# Designing a minibinder for a MobA/MobL family protein

The target is a MobA/MobL family protein from Alphaproteobacteria.

Target sequence: MYERTGAVHDYTRKSDIQHSEIMAPEGAPDWSLDRPALWNAVEASERRKNAQLAREVQLALPRELDADRQIALLRGFVRDEFVSRGMAADFPLHDHTGDGQAQPNAHVMLTMRSIDKTGFGLKVRDWRR

Starting binder sequence: MIMIERLLLDEEDLEEIFENGEPDEEKALEFVKKNFGADAAIVDDINSKEEIVEKLKKSLENGSAFVVKDEDGRYVVYYAKKV

Computed backbone of the complex, before any changes:
């Protein structure tokens, strides 16, 4: 969870990460694809001390797909459901093998606002449709 | 594929579910039904994110949500559906 507490959460430090990517809408600024730059810009764009800076979606991927197919499914879903609506998405894929079975899942961090060549726009609230 | 969304309620969301400074179950159900199309319950006896996720997975046939108070005293909607 990204919140204005002075902390940046870095999902890529975990040893079980199989894929990590930032996806942004066509025409988004180059800085939106740089993880520190993106999230510093998000923090700067919100005025309140305790503003929610990101939305979090967890996806439990089908374990019967191999890794390449899991990544393809994840990327397609993120593109079609979130990035197409103007959000940038920062998503690591984890495959944490706990006791007995692989549980591949992704933690998708989405910007609250749309992003285009000029920066951040309005908060996106209707992606659930 | 199973999607779990975690929504931290902001001040506007809280006004929709609070009555006299406390969460109102009927208003919370209406909020979740409107925004997620799901049935919900206010839950205050779950102590971990993993426990919430497991209960949500058992309810997936029609989509399910819980409104919970996290360890920091903030209200969070956990919503799960099969996608």
């Amino acid at each position: 969870m990204y919140e204005r507490t002075g902390a940046v959460h870095d999902y890529t430090r975990k040893s079980d990460i199989q894929h990590s990517e930032i996806m942004a809408p066509e025409g988004a600024p180059d800085w939106s694809l740089d993880r520190p730059a993106l999230w510093n810009a998000v923090e700067a764009s919100e005025r309140r001390k305790n503003a929610q800076l990101a939305r979090e979606v967890q996806l439990a991927l089908p374990r019967e797909l191999d890794a390449d197919r899991q990544i393809a499914l994840l990327r397609g879903f993120v593109r079609d459901e979130f990035v197409s609506r103007g959000m940038a998405a920062d998503f690591p894929l984890h495959d944490h093998t706990g006791d007995g079975q692989a549980q591949p899942n992704a933690h998708v961090m989405l910007t609250m606002r749309s992003i285009d060549k000029t920066g951040f726009g309005l908060k996106v609230r209707d992606w659930r449709r | 594929m199973i999607m779990i969304e975690r929504l931290l309620l902001d001040e506007e969301d809280l006004e929709e579910i609070f009555e006299n400074g406390e969460p109102d179950e009927e208003k919370a159900l209406e909020f979740v039904k409107k925004n997620f199309g799901a049935d919900a319950a206010i839950v205050d006896d779950i102590n971990s994110k993993e426990e919430i996720v497991e209960k949500l997975k058992k309810s997936l046939e029609n989509g399910s949500a819980f409104v919970v108070k996290d360890e920091d005293g903030r209200y969070v909607v956990y919503y799960a559906k099969k996608v």

Every structure and every effect on binding described here comes from computation rather than experiment.

## 1. E5K

Q: Binder E5, on the first strand, packs against target V57 and forms a salt bridge with target R128. What does reversing its charge with E5K do?

A: The mutant ranks about level with the starting design, which remains the working design. K5 keeps V57, lies against target W127 and R128, and hydrogen-bonds to the backbone of W127, R128 and R129. Binder D13 takes over the salt bridge to R128, so the new contacts may simply offset the old one.

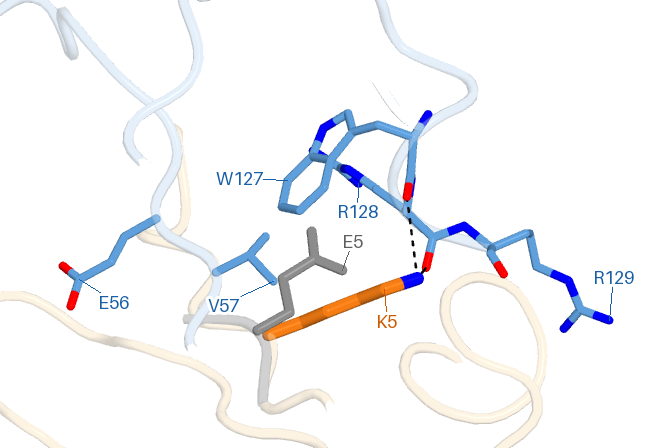
E5K near target V57 and W127 to R129, with the old side chain gray, the new one orange and target residues blue. Throughout, dashed lines are the polar contacts of just the one model drawn; the text goes by what most predictions agree on, which may be fewer bonds.

## 2. E5R

Q: How does E5R fare, with arginine replacing the binder glutamate that touches target V57 and R128?

A: It is predicted to destabilize the complex and is dropped. No reliable binding pose emerges. Charge alone is an unlikely explanation, since lysine is tolerated; arginine's broader tip may fit less easily among the target's own arginines.

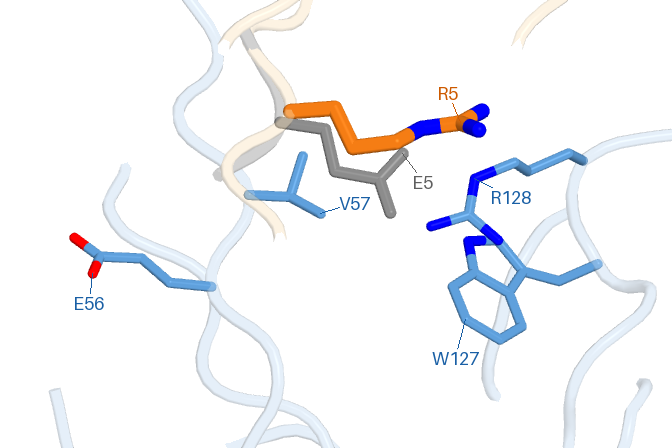
E5R laid onto the earlier design's pose, near target V57, W127 and R128.

## 3. I4V

Q: Binder I4 forms a backbone-to-backbone hydrogen bond with target Q58. What follows when I4V shortens its side chain?

A: The ranking hardly moves, and the working design keeps I4. V4 makes the same bond. Strand pairing uses main-chain atoms and both residues suit a strand, which probably explains the indifference.

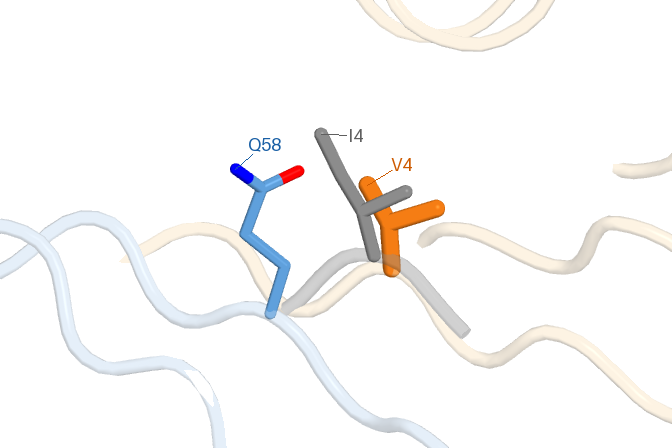
I4V beside target Q58.

## 4. E5D, L8M and E12R

Q: Binder E5 contacts target V57 and R128, L8 rests on target Q52, and E12, in the first helix, grazes target R125. What do E5D, L8M and E12R do together?

A: They leave predicted stability about the same and are not kept. D5 pairs with target R55 instead, M8 stays on Q52, and R12 brings a like charge near R125. Binder F36 gains packing on target W127, while the binder's R6 loses its backbone bond to target E56 and its E11 loses a salt bridge to target R48. Gains and losses may cancel.

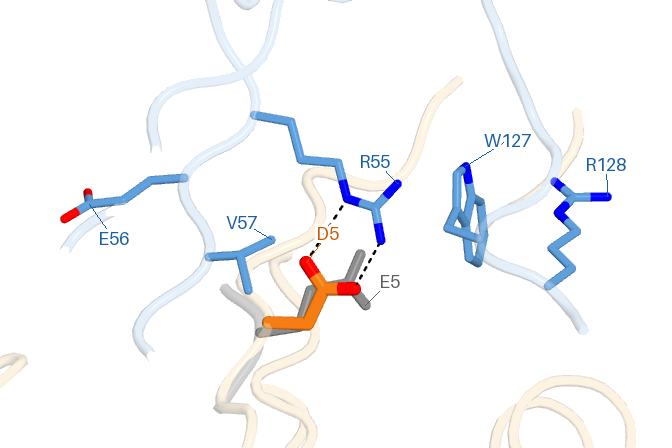
E5D near target R55, V57 and R128.

## 5. F36D

Q: Binder F36, in the second helix, only brushes target R128. What happens with F36D, which offers that arginine an acid?

A: This mutant ranks worse and is set aside. Its placement on the target is uncertain, so no new contacts can be read. Losing the aromatic ring probably costs more than a nearby opposite charge can repay.

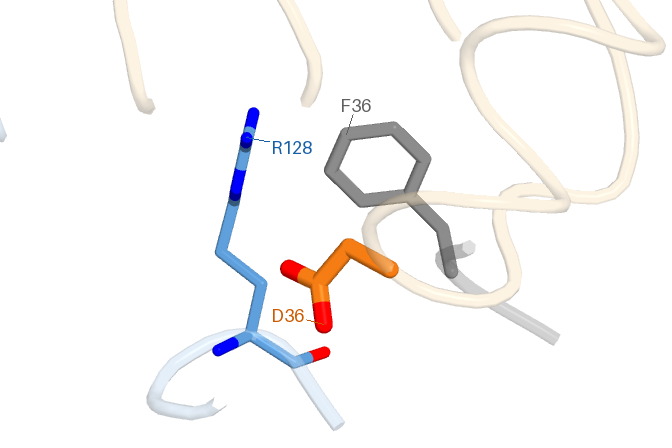
F36D near target R128.

## 6. F36Y

Q: F36Y adds a hydroxyl to the same binder ring at the edge of target R128. How does the complex respond?

A: The change is predicted to stabilize it, and this mutant becomes the working design. Y36 packs on target W127. Binder E5 gains packing and a salt bridge with target R55, and binder L7 reaches target M112. Tyrosine plausibly suits this spot because it offers tryptophan a flat face while its polar tip tolerates charged surroundings.

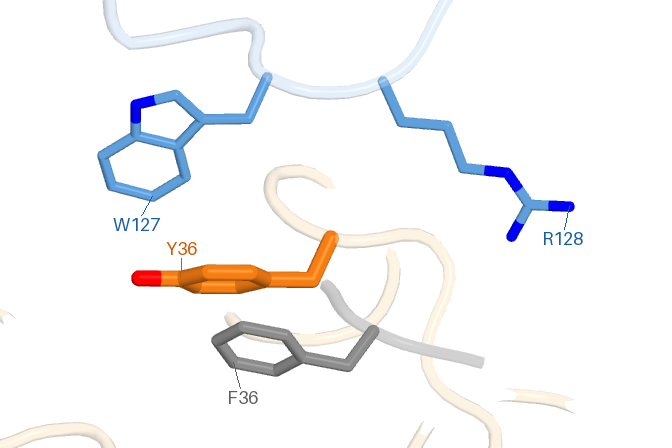
F36Y near target W127 and R128.

## 7. L9Q

Q: Binder L9 sits in the loop after the first strand and makes only glancing contact with target Q52. What is the effect of the polar change L9Q?

A: The mutant ranks far worse, and L9 stays. The prediction finds no dependable pose. So light a contact does not explain the loss; the leucine may instead support the binder's own fold.

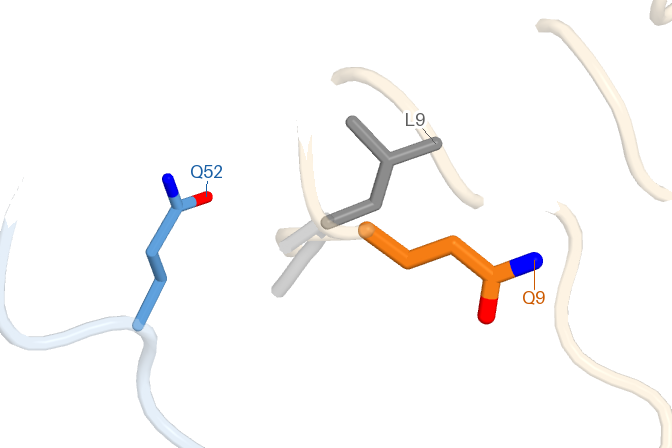
L9Q near target Q52.

## 8. E5H, Y36R and G37A

Q: Binder E5 packs on target R55 and V57 and forms a salt bridge with R55. Binder Y36 rests on target W127, and the loop residue G37 has no lasting target contact. How do E5H, Y36R and G37A fare as a set?

A: They are predicted to destabilize the complex greatly, and none is kept. There is no trustworthy pose to inspect. The set removes an acid, an aromatic ring and a flexible glycine at once, and this mutant cannot separate their effects.

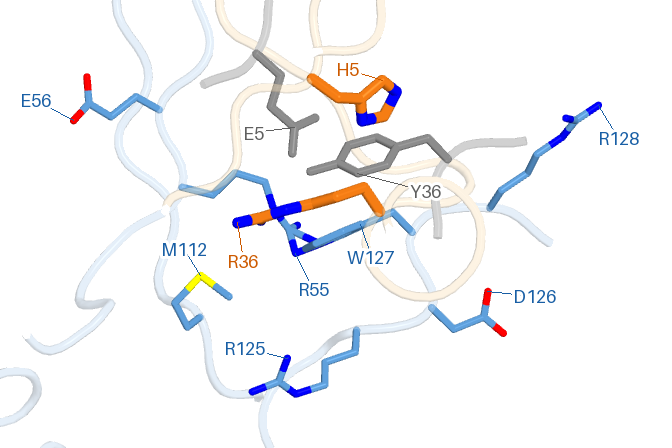
E5H and Y36R laid onto the earlier design's pose, near target R55, W127 and R128.

## 9. K55Q

Q: Binder K55, in the third helix, makes no consistent contact with the target. Does removing its charge with K55Q matter?

A: The ranking is essentially unchanged, so the working design stays as it is. Q55 is also out of contact, and one polar, helix-friendly residue probably serves as well as another here.

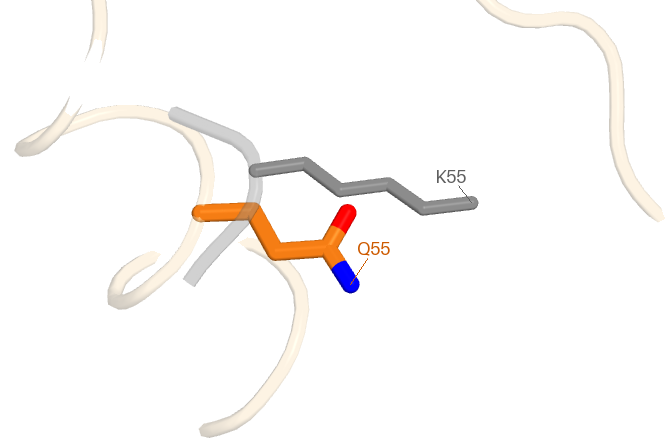
K55Q with the old binder laid onto the new pose and no target residue close enough to draw.

## 10. D13N

Q: Binder D13, in the first helix, hydrogen-bonds to target Q52 and forms a salt bridge with target R125. What comes of D13N, which keeps the shape but removes the charge?

A: The mutant ranks worse and is discarded. N13 hydrogen-bonds to target K123 and, through its backbone, to R125, but the salt bridge is gone. Binder E5 and L7 also stop packing on target R55. Neutral hydrogen bonds seem a poor substitute for an acid on this basic surface.

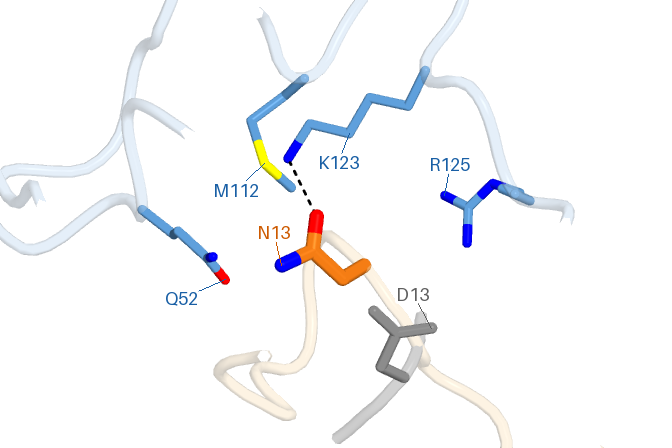
D13N with the old binder laid onto the new pose, near target Q52, K123 and R125.

## 11. A28V

Q: Binder A28 lies in the second helix, with no regular target contact. What does the bulkier A28V do?

A: It ranks better and joins F36Y in the working design. V28 has no regular contact either. Elsewhere, binder M1, L8 and D10 gain packing on target L61, Q52 and A51 respectively, while binder E5 loses its hold on target R55. The contacts give no clear reason for the gain, though valine may fill out the binder's interior.

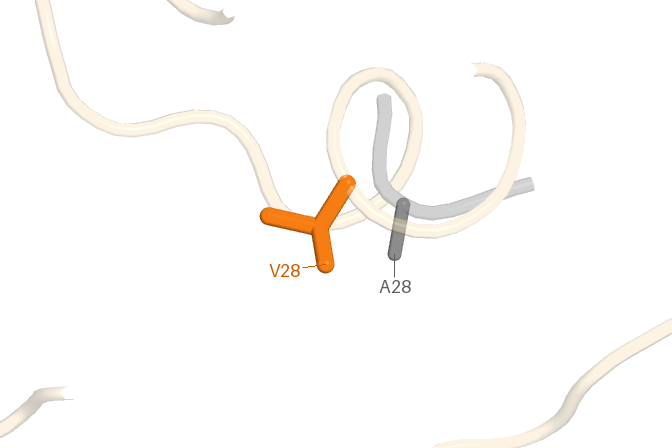
A28V, with no target residue close enough to draw.

## 12. I4K, L7Y and K81A

Q: Binder I4 pairs through its backbone with target Q58, L7 packs on target M112, and K81, on the fourth strand, has no persistent target contact. What is the combined effect of I4K, L7Y and K81A?

A: The trio is predicted to stabilize the complex, and all three changes enter the working design. K4 keeps the backbone bond, and A81 remains out of contact. Y7 packs on target R55, M112 and W127 and hydrogen-bonds to target R125.

Binder E5 regains its salt bridge to R55, and binder N35 gains packing on W127 and a backbone bond with target R128, although binder R6 loses its bond to target E56. Tyrosine's ring and hydroxyl look well matched to this partly nonpolar, partly charged patch, but the gain can be credited only to the three changes together.

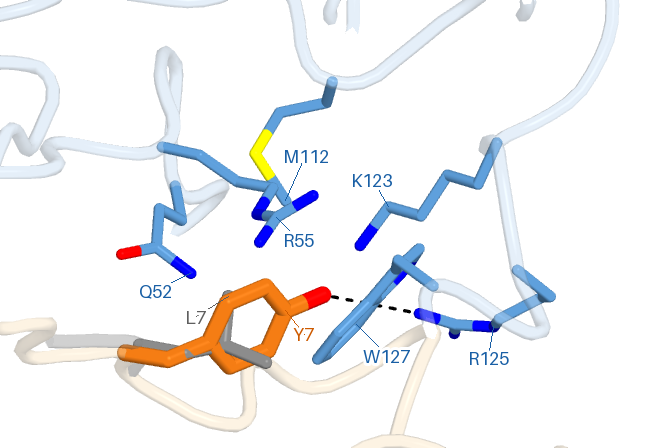
L7Y among target R55, M112, R125 and W127.

## 13. E16Y

Q: Binder E16, in the first helix, forms a salt bridge with target R125. How does an aromatic ring compare in E16Y?

A: Predicted stability barely shifts, and E16 is retained. Y16 packs on R125, while binder Y7 and F31 lose a hydrogen bond and a packing contact, respectively, with that arginine. A ring lying against arginine may roughly make up for what is lost.

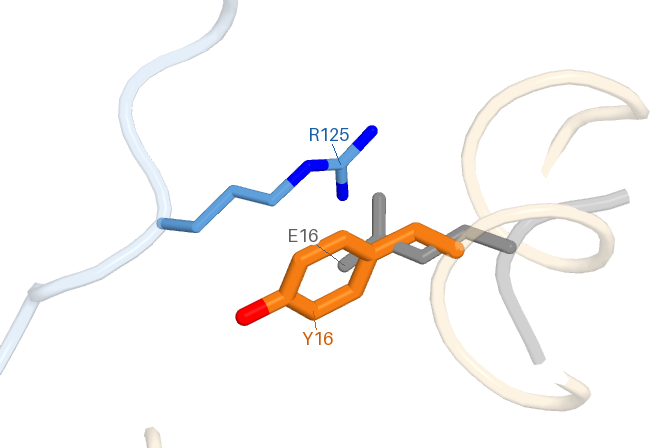
E16Y beside target R125.

## 14. M3S, L8N and E11W

Q: Binder M3 packs on target V57, L59 and F77. Binder L8 touches target M1 and E3 and bonds through its backbone to target Q52, while binder E11 lies against target R48. Where do M3S, L8N and E11W leave the design?

A: It ranks far worse, so all three are dropped. The binder no longer adopts a convincing pose. Serine is too small and polar to cover the hydrophobic patch as methionine does, but the loss of leucine or the bulk of tryptophan could also be responsible.

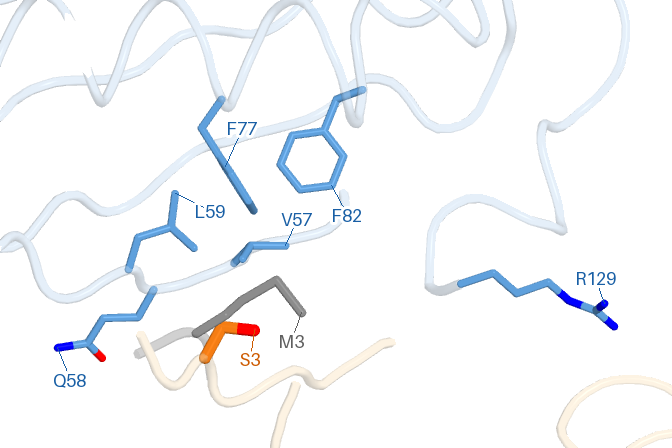
M3S near target V57, L59 and F77.

## 15. Y36K

Q: Binder Y36 packs on target W127. What happens when Y36K puts a flexible, positive side chain there?

A: A large destabilization of the complex is predicted, and Y36 stays. K36 still touches W127 but brings its charge close to target R55. Binder N35 loses its bonds to the backbone of target D126 and R128, and binder Y7 loses its bond to target R125. Repulsion and the missing ring probably both unsettle this region.

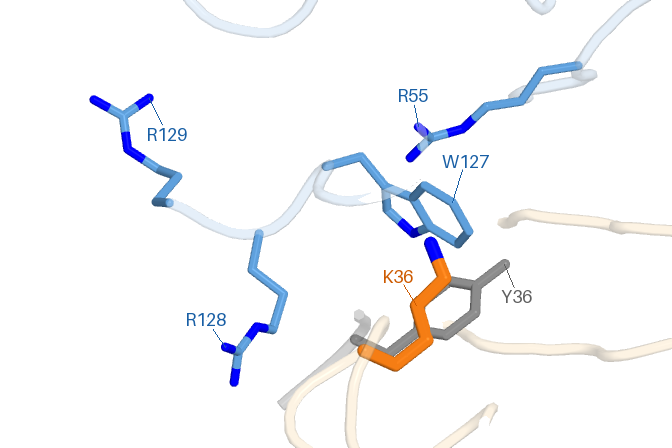
Y36K near target R55, W127 and R128.

## 16. E12W

Q: Binder E12 forms a salt bridge with target R113 and packs on target K123, but also sits near the like-charged target E46. What does E12W do?

A: The mutant ranks far worse and is not kept. No pose is predicted with confidence. Lost charge may be only part of the reason, since E12R is tolerated alongside other changes in mutant 4. The large, rigid tryptophan may fit badly in this polar site.

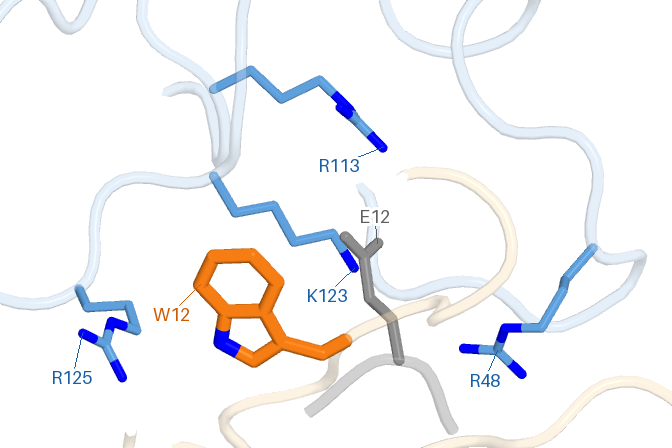
E12W near target R48, R113, K123 and R125.

## 17. E5M

Q: In the working design, binder E5 forms a salt bridge with target R55 and packs on target V57. How does the nonpolar E5M compare?

A: It is predicted to destabilize the complex, so E5 remains. M5 packs on V57 and target W127, but the salt bridge disappears, and binder Y7 and N35 both lose their packing on W127. Since lysine is tolerated here in an earlier design, the cost may lie in disturbing those neighbors and offering no polar bond in return.

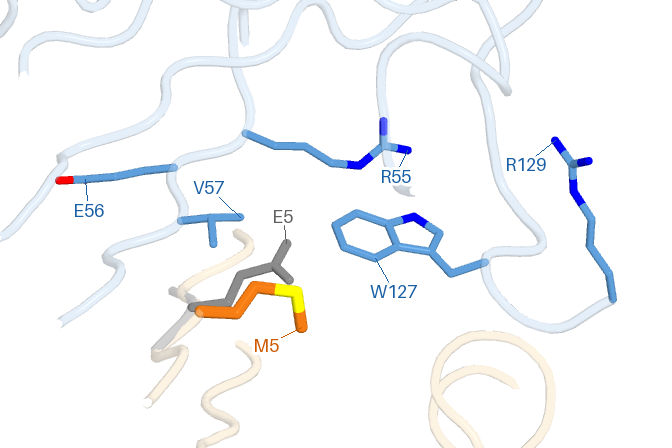
E5M near target R55, V57 and W127.

## 18. Y36R

Q: What does Y36R do on its own, replacing the binder ring that rests on target W127?

A: This mutant ranks far worse and is discarded. R36 packs on W127 and hydrogen-bonds to its backbone, but binder E5 loses its salt bridge to target R55, and binder Y7 loses contacts with target M112 and R125. With aspartate, lysine and arginine all faring poorly, the position appears to need an uncharged aromatic ring. This change may also account for much of the loss in mutant 8.

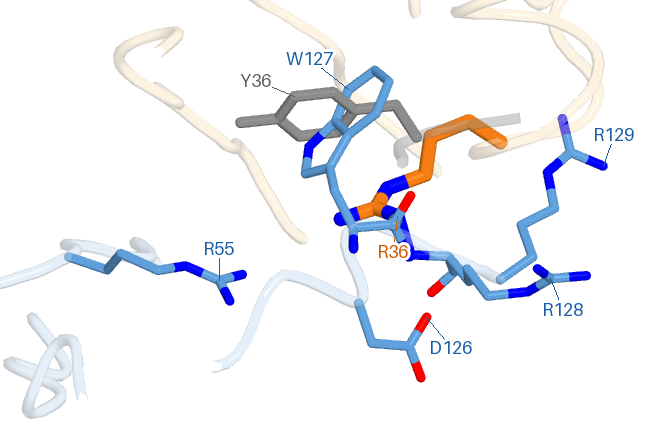
Y36R near target R55, W127 and R128.

## 19. D10E, E11D and K34L

Q: Binder D10 packs on target Q52, hydrogen-bonds to its backbone and forms a salt bridge with target K123. Binder E11 rests on target R48, and K34, in the second helix, skims target D126. What do D10E, E11D and K34L do together?

A: They are predicted to destabilize the complex and are not adopted. E10 keeps Q52 but loses K123, D11 no longer holds R48, and L34 just grazes target R129. Binder E5 switches from target R55 to R128, and binder Y7 loses its bond to target R125. The length of each acid may matter as well as its charge, though no change is tested alone.

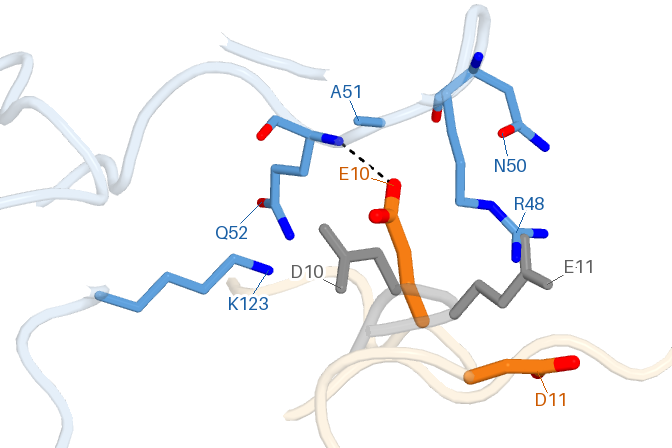
D10E and E11D near target R48, Q52 and K123.

## What the predictions favor for this target

The best design overall is mutant 12, which carries I4K, L7Y, A28V, F36Y and K81A. It ranks far better than the starting design, and its interface is predicted with confidence.

Final binder sequence: MIMKERYLLDEEDLEEIFENGEPDEEKVLEFVKKNYGADAAIVDDINSKEEIVEKLKKSLENGSAFVVKDEDGRYVVYYAAKV

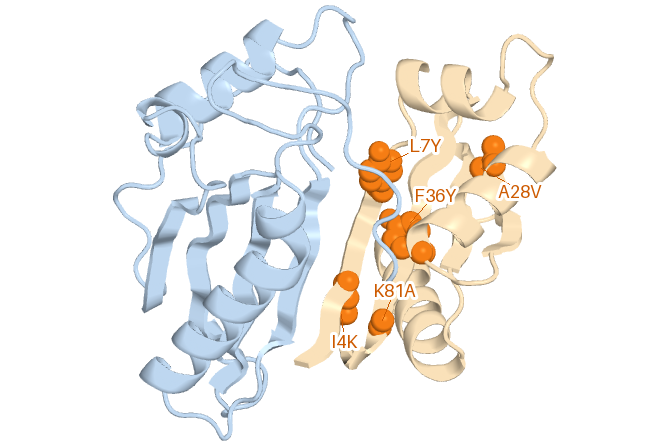
The final complex, with the target pale blue, the binder pale orange and the side chains that differ from the start as orange spheres.

The predictions favor a binder strand that pairs with the target's, with backbone bonds from binder positions 2 and 4 to target A60 and Q58. The side chain at position 4 can vary. Binder M1, M3 and V83 cover the hydrophobic patch formed by target V57, L59, L61, L73 and F77. Nonpolar side chains look appropriate there, although none is tested singly.

Around target W127, the predictions favor aromatic rings. Tyrosine is the best residue tried at binder position 36, and Y7, introduced with two other changes, spans target R55, M112 and W127. Binder N35 ties this region to the target's backbone. At binder position 5, glutamate pairs with R55 and packs on V57, and no replacement improves on it.

The target's basic R48, R113, K123 and R125 are matched by binder acids at positions 10 to 13, 15 and 16. The evidence for needing the charge is clearest at D13, whereas position 16 also accepts tyrosine. Binder L9 and V28 are favored despite little target contact, perhaps because they support the fold.

The changes to avoid in the binder are a charged residue at position 36, arginine or methionine at 5, glutamine at 9, tryptophan at 12 and asparagine at 13.